# Designing a minibinder for a nuclear transport factor 2 family protein

The target is a nuclear transport factor 2 family protein from Flavobacteriaceae.

Target sequence: MLGCQQSSIESVDTSAGFILDGPNKNSNYALGSNQAAELAVSFSNAFVNKDYNFMSKENFRDSMFFYPEKGLEKLVFDLDTGISLIKSMHAPYDSITRTIEEVIPLIPSYDNTLNKIMLSFTENRYTKDGSIETYRFFEQHYIQDNKIIGVRKWVQSE

Starting binder: MVRLPKAEGDEEFVLRLRIEDGGESYDVVVVIVRFNANSRRVRLVIYDAPGDDEPLIEELDVTQTRGFSFDDILRLIQEIVREARRRR

Predicted structure:
């Protein structure tokens, strides 16, 4: 009788949500790693600061994926292409800045080695004619083994 | 792979992409993105198969497209590749 006390205490549910559709339907989330969340923030800062030394095999998997905005297919590429993509994103502008708003790390039950980092920010792009383009982003950064393995993004222009 | 001559002022970025398209077979796509800071034009030179020496070429004038983003370039790359595959 006395050996059952711990089981009743362990009934507290700490799930952070659930997946309702797709191949991982019926999976849920637990709170993830703040270390993984900090890596995602560091990448966002490296992007705006053009810190290509951050774009290394220490911080990134050899093969990465990117889900661009709605209606576009998944891209898979190596680190050199990832660097070229970021340079291409900067090329039309004088500068890009970000104000990071929220960062939430989650671990899905379908893969407990994966951290999905929910990252929201406002991005300003400064064009050469002096105008400012403003976008609101929501991104999922996929982090595994302390390395960024992919990103999915959504954007709302203003 | 045959490369087109660069114009004065061009910056060139080479992308080696695999596009995963709803269960279709994967292809390696080599995209040469040329951006000219003087004219604000983007030229895409796309090789959508290994050993392909007849690239697909597309040009954008970004000075006429307010709010132009890199996702617009990615959209165009994927549409061009998808159309080329349909033609085969």
């Amino acid at each position: 009788m006395l050996g059952c006390q711990q089981s009743s205490i362990e009934s507290v549910d700490t799930s952070a949500g659930f997946i309702l559709d797709g191949p991982n339907k019926n999976s849920n989330y637990a709170l993830g790693s703040n270390q993984a969340a900090e890596l995602a923030v560091s990448f966002s800062n490296a992007f705006v600061n053009k810190d290509y030394n951050f774009m290394s095999k220490e911080n990134f998997r050899d093969s990465m994926f990117f889900y661009p905005e709605k209606g576009l297919e998944k891209l898979v590429f190596d680190l050199d292409t990832g660097i070229s993509l970021i340079k291409s994103m900067h090329a039309p502008y004088d500068s890009i800045t970000r104000t990071i708003e929220e960062v939430i790390p989650l671990i899905p039950s379908y893969d407990n080695t994966l951290n999905k980092i929910m990252l929201s920010f406002t991005e300003n792009r400064y064009t050469k004619d002096g105008s400012i383009e403003t976008y609101r982003f929501f991104e999922q950064h996929y982090i595994q083994d302390n390395k960024i393995i992919g990103v999915r993004k959504w954007v709302q222009s203003e | 792979m045959v490369r087109l001559p660069k114009a004065e002022g061009d910056e060139e970025f080479v992308l080696r992409l695999r596009i995963e398209d709803g269960g279709e077979s994967y292809d390696v796509v080599v995209v040469i993105v040329r951006f000219n800071a003087n004219s604000r034009r983007v030229r895409l030179v796309i090789y959508d198969a290994p050993g392909d020496d007849e690239p697909l070429i597309e040009e954008l004038d970004v000075t006429q497209t307010r709010g132009f983003s890199f996702d617009d370039i990615l959209r165009l790359i994927q549409e061009i590749v998808r159309e080329a595959r349909r033609r085969r």

Every structure and effect on binding here is a computed prediction, not a measurement.

## The end of the first strand

What does the binder substitution D21->R do to the strength of the complex? It is predicted to strengthen it, so this mutant becomes the parent, the best design so far and the base for further substitutions. D21 sits against target E73, pairing two negative charges. R21 makes no stable contact in this model, so relief of repulsion is the likely benefit.

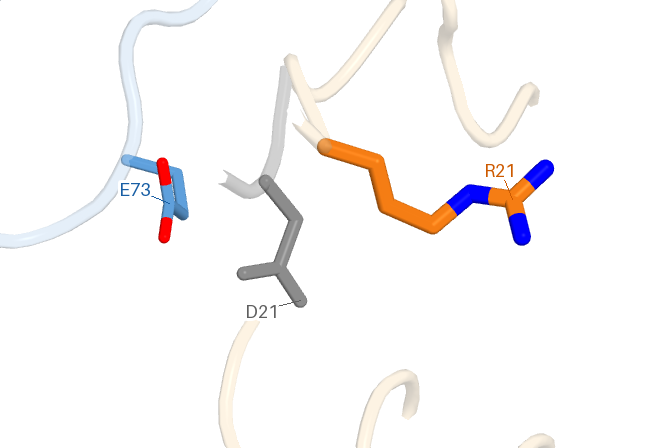
D21->R beside target E73, with the old side chain gray, the new one orange and the target blue. Here and below, any dashes link polar atoms that lie close in one sampled model; the text follows the consensus of the predictions, so the two can differ.

## The hydrophobic face

Does L17->Q/F35->M outperform the parent in binding? No, it is predicted to do far worse. In the parent, L17 rests on target F77, and F35 on target A91 and P92. The mutant cannot be placed reliably on the target. Polar glutamine may suit an aromatic neighbor poorly, but either substitution could be responsible.

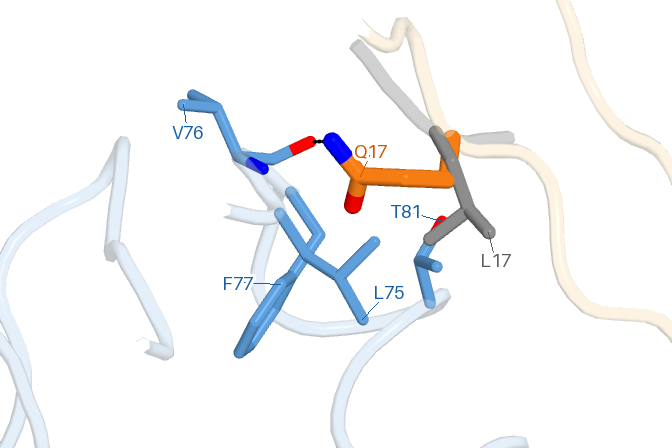
L17->Q with target L75, V76, F77 and T81.

What affinity change is expected for F13->L/F70->M? A large decrease. L13 keeps target K87 and S88 but loses A91, while M70 keeps target L85 but loses S88 and M89. The two rings probably cover this target helix better than their replacements do.

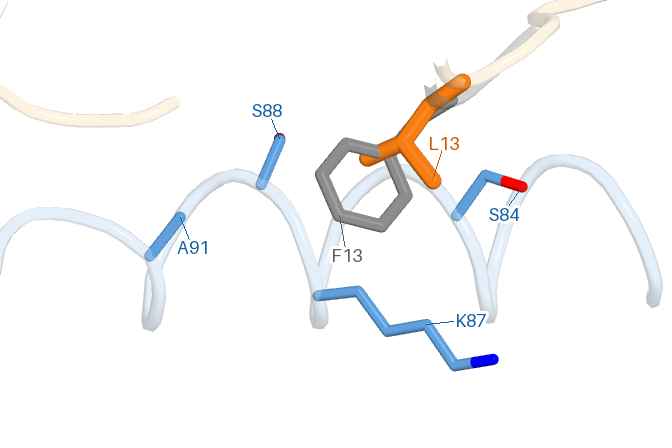
F13->L with target S84, K87, S88 and A91.

## The amino terminus and the strands

In what direction, if any, would V2->K move binding? Predicted binding stays put, and the parent is kept. Neither valine nor lysine at this loop position holds a contact with the target.

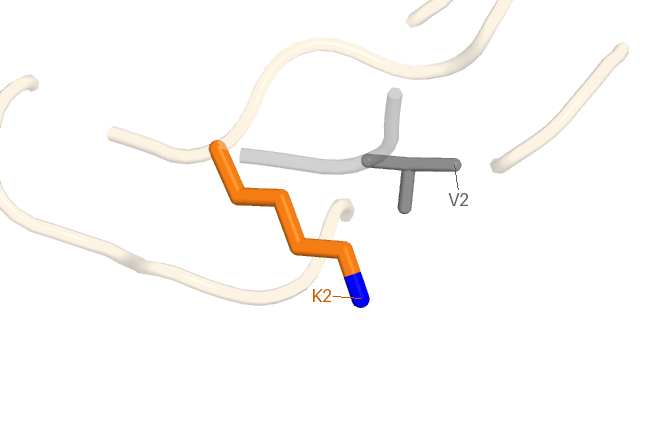
V2->K, with the old binder laid onto the new pose and no target residue near enough to draw.

Does R34->F/D72->H make this a weaker binder? It is predicted to be stronger, in fact, and both substitutions carry forward. R34, on the second strand, has no stable partner, whereas F34 lies against target S88, A91 and P92, taking over the last two from binder F35. Helix position 72 makes no lasting contact before or after. A ring meeting a largely nonpolar patch is a plausible explanation, though it is not tested alone.

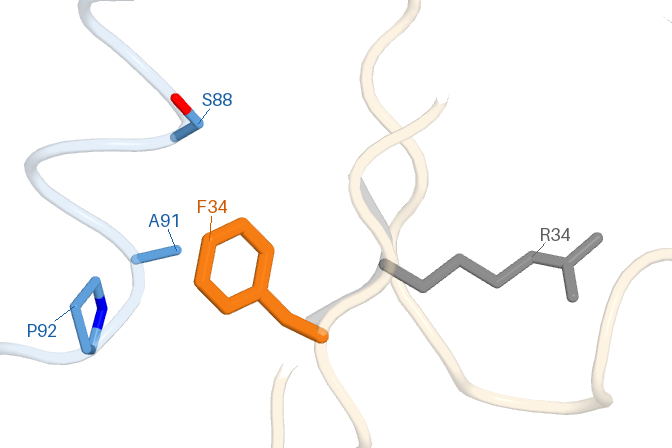
R34->F with target S88, A91 and P92.

Would V14->F/R16->M/R18->A hurt how the binder sticks? Yes, it is predicted to hurt badly. In the parent, these positions make backbone hydrogen bonds to target S84, T81 and V76, respectively, and R18 also leans on that valine. The mutant has no trustworthy pose. Because new side chains could in principle preserve backbone bonds, the contacts leave the cause unclear.

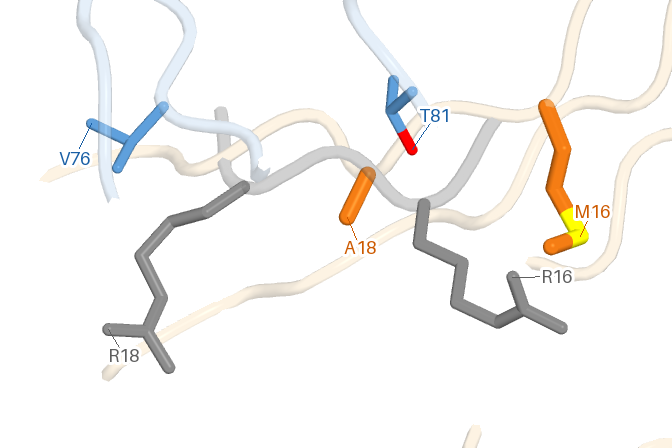
R16->M/R18->A with target V76 and T81, the mutant laid onto the parent's pose.

What does L15->W/E20->L/S39->N do to the strength of the complex? Nothing notable is predicted, so the parent stays. W15 keeps target S84 and L85, trading T81 for contact and a hydrogen bond with S88. L20 gives up the salt bridge to target K74 but retains the backbone pairing, and N39 touches target K128 as serine does. These substitutions may each be tolerated, or their effects may cancel.

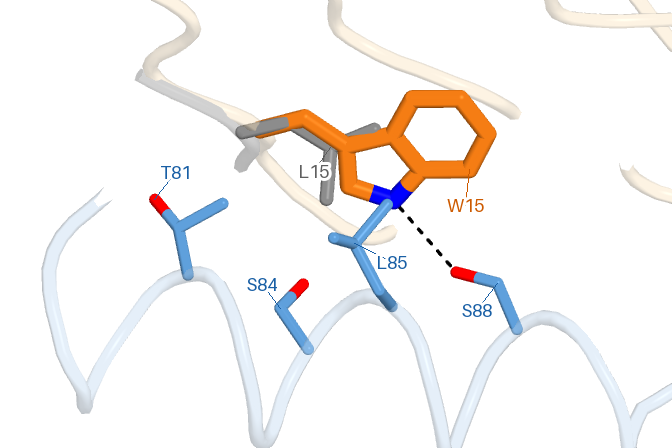
L15->W with target T81, S84, L85 and S88.

## The start of the binder helix and the first strand

Is it fair to say that Q64->L/D71->G binds better than the parent? Yes, by prediction, and it becomes the new parent. L64 reaches target P92, a nonpolar contact that glutamine lacks. Removing the D71 side chain ends a like-charge approach to target E69 but sacrifices a salt bridge to target K153. Binder F68 also loses target P92 and Y93. The balance is favorable, although neither substitution can be credited separately.

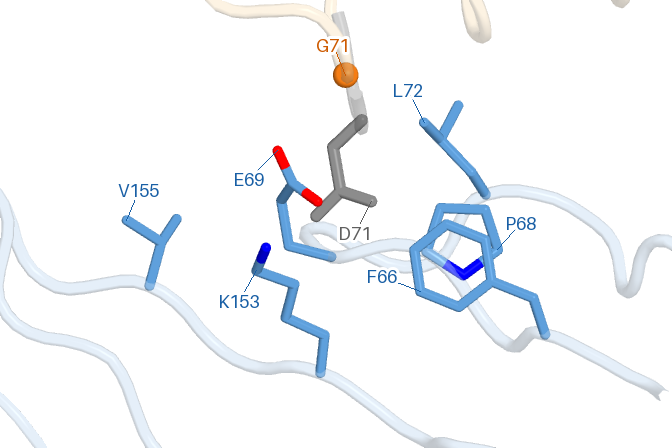
D71->G with target residues including E69, L72 and K153.

How is affinity expected to change with F13->R/L15->V/S69->D? It falls sharply. R13 keeps target K87 but loses S88, and the shorter V15 keeps target L85 but loses T81 and S84. Binder L17 also shifts off target F77. D69 gains a salt bridge to target R125, but replaces a hydrogen bond to target E69 with a like-charge encounter. Thinner packing and repulsion may both contribute.

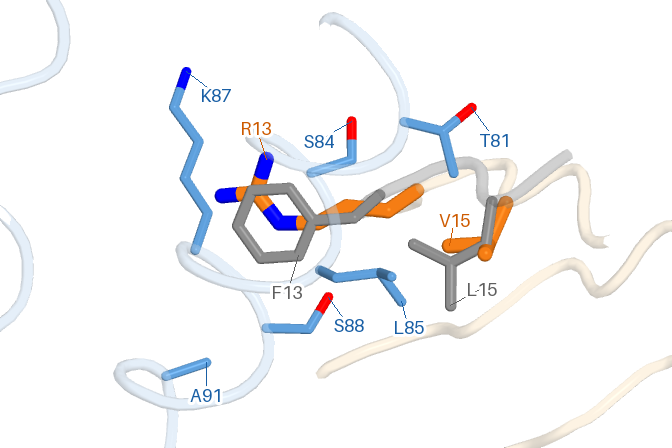
F13->R/L15->V with target T81, S84, L85, K87, S88 and A91.

Which way, if either, would F13->K/F70->L move binding? Steeply downward, in the prediction. K13 still touches target K87, and L70 still touches target L85 and M89, but both lose target S88. Lysine also brings a positive charge near the target's own lysine. Again, the broad rings seem to provide coverage that these replacements cannot.

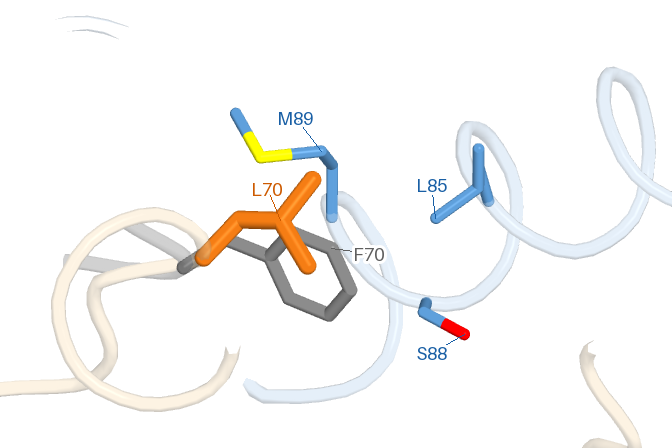
F70->L with target L85, S88 and M89.

## Along the binder helix and its surroundings

Might S39->P/R75->V/E79->R weaken binding? No, modelled binding is stronger, and all three substitutions join the parent. P39 keeps the contact with target K128 and may stiffen its loop. V75 meets target K70, where R75 meets target L72, while position 79 has no stable partner either way. Binder H72 now reaches target K70 too, though binder Q78 loses its hydrogen bond to the backbone of target E73. Removing a positive charge near that lysine may help, but the contacts single out no cause.

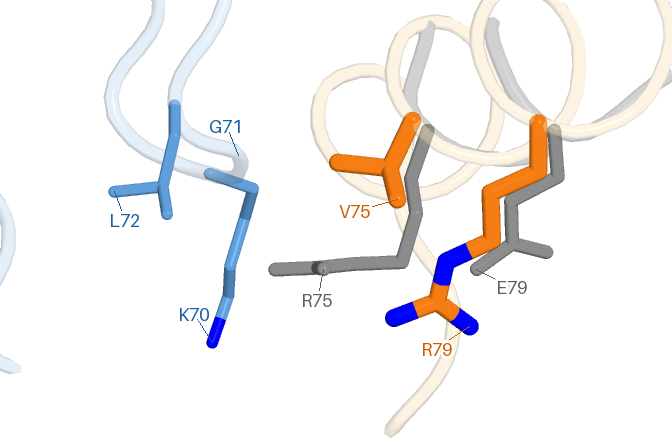
R75->V/E79->R with target K70, G71 and L72.

Would L15->I/F70->R loosen the binder's hold? Yes, a large loss is predicted. R70 leaves target L85, S88 and M89 and lies against Y135 instead, probably because a charged group suits that mostly hydrophobic patch poorly. I15 loses target T81, and the backbone hydrogen bond from binder R16 to that threonine disappears too.

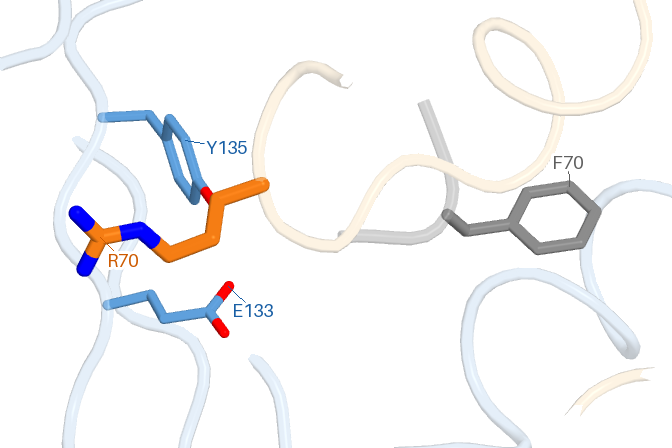
F70->R with target E133 and Y135, the old binder laid onto the new pose.

What does P39->I/Q78->E do to the complex? It is predicted to weaken it greatly. I39 keeps target K128 and adds D129. E78 still lies against target E73, but now sets an acid beside an acid. That repulsion is a likely cause, echoing binder D21, although losing the proline may also matter.

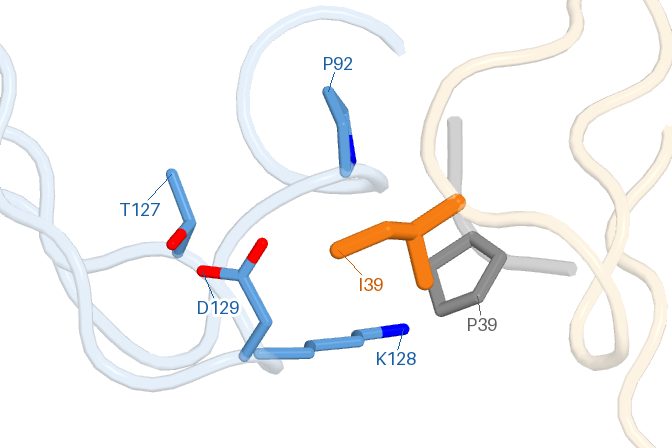
P39->I with target P92, T127, K128 and D129.

## The sheet and the loop before the helix

Does R18->T outperform the parent? No, predicted binding is on par, and the parent is retained. T18 stops packing against target V76 but keeps the backbone hydrogen bond to it. Strand pairing here apparently does not need the long arginine side chain.

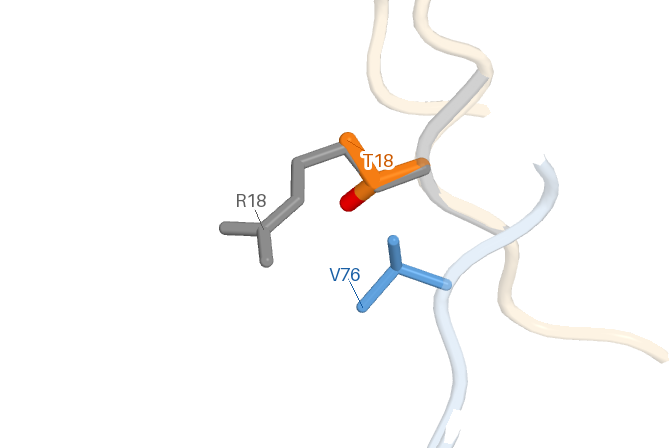
R18->T with target V76.

What is the expected affinity change for R66->A/S69->T/G71->D? None to speak of, so the mutant is set aside. A66 trades a hydrogen bond to the backbone of target I132 for contact with target E133 and a backbone bond to target Y135. T69, like serine, only grazes the surface. D71 regains both its salt bridge to target K153 and its like-charge approach to target E69. These may offset each other, and glycine does not appear essential here.

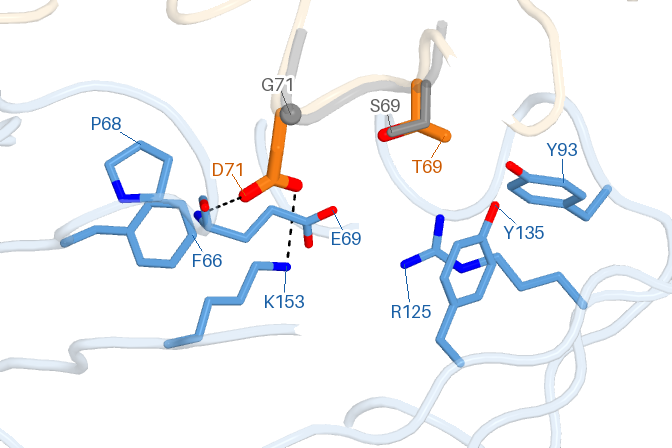
S69->T/G71->D with target P68, E69, Y93, R125, Y135 and K153.

In what direction would I32->S move binding, if at all? Far downward, according to the prediction. I32 only brushes target S88, and S32 has no stable contact, which hardly explains so large a loss. Binder R40 also loses its salt bridge to target D129. Isoleucine may support the binder's own sheet in a way that a small polar residue cannot.

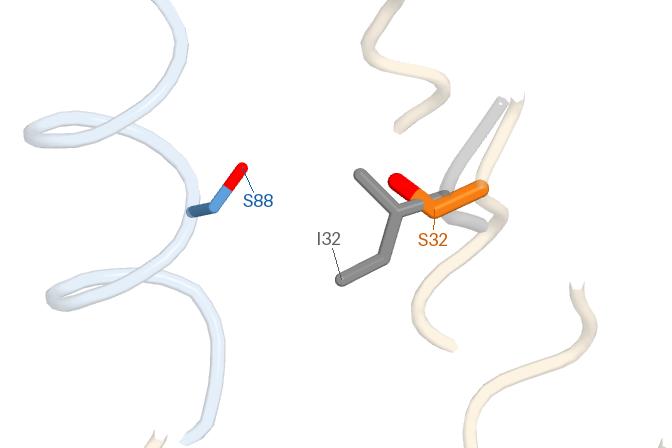
I32->S with target S88.

## The whole interface

The best design carries D21->R/R34->F/S39->P/Q64->L/D71->G/D72->H/R75->V/E79->R. It is predicted to bind far better than the starting binder, with a confidently modelled interface.

Final binder: MVRLPKAEGDEEFVLRLRIERGGESYDVVVVIVFFNANPRRVRLVIYDAPGDDEPLIEELDVTLTRGFSFGHILVLIQRIVREARRRR

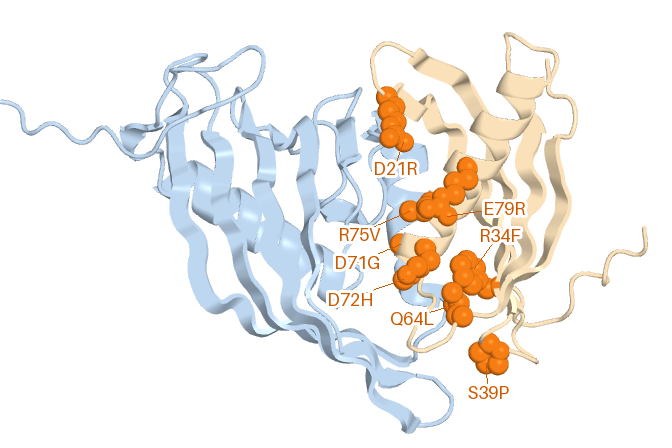
The final complex, with the target pale blue, the binder pale orange and side chains that differ from the start as orange spheres.

The predictions favor a binder that pairs a strand with the target and covers the adjacent target helix with hydrophobic side chains. Binder positions 18 and 20 bond through their backbones to target V76 and K74, and allow some side-chain variety. The favored packing uses rings at binder 13, 34 and 70 around target S88, with leucines at binder 15, 17 and 64 against target L85, F77 and P92, respectively. Most of that evidence comes from combined substitutions, whereas the preference for isoleucine over serine at binder 32 is shown on its own.

Near target E73, the predictions favor positive or neutral side chains, as in binder R21, Q78 and R82. They argue against acids at binder 21 or 78, against replacing the rings at 13 and 70, and against small or polar residues at 15, 17 and 32.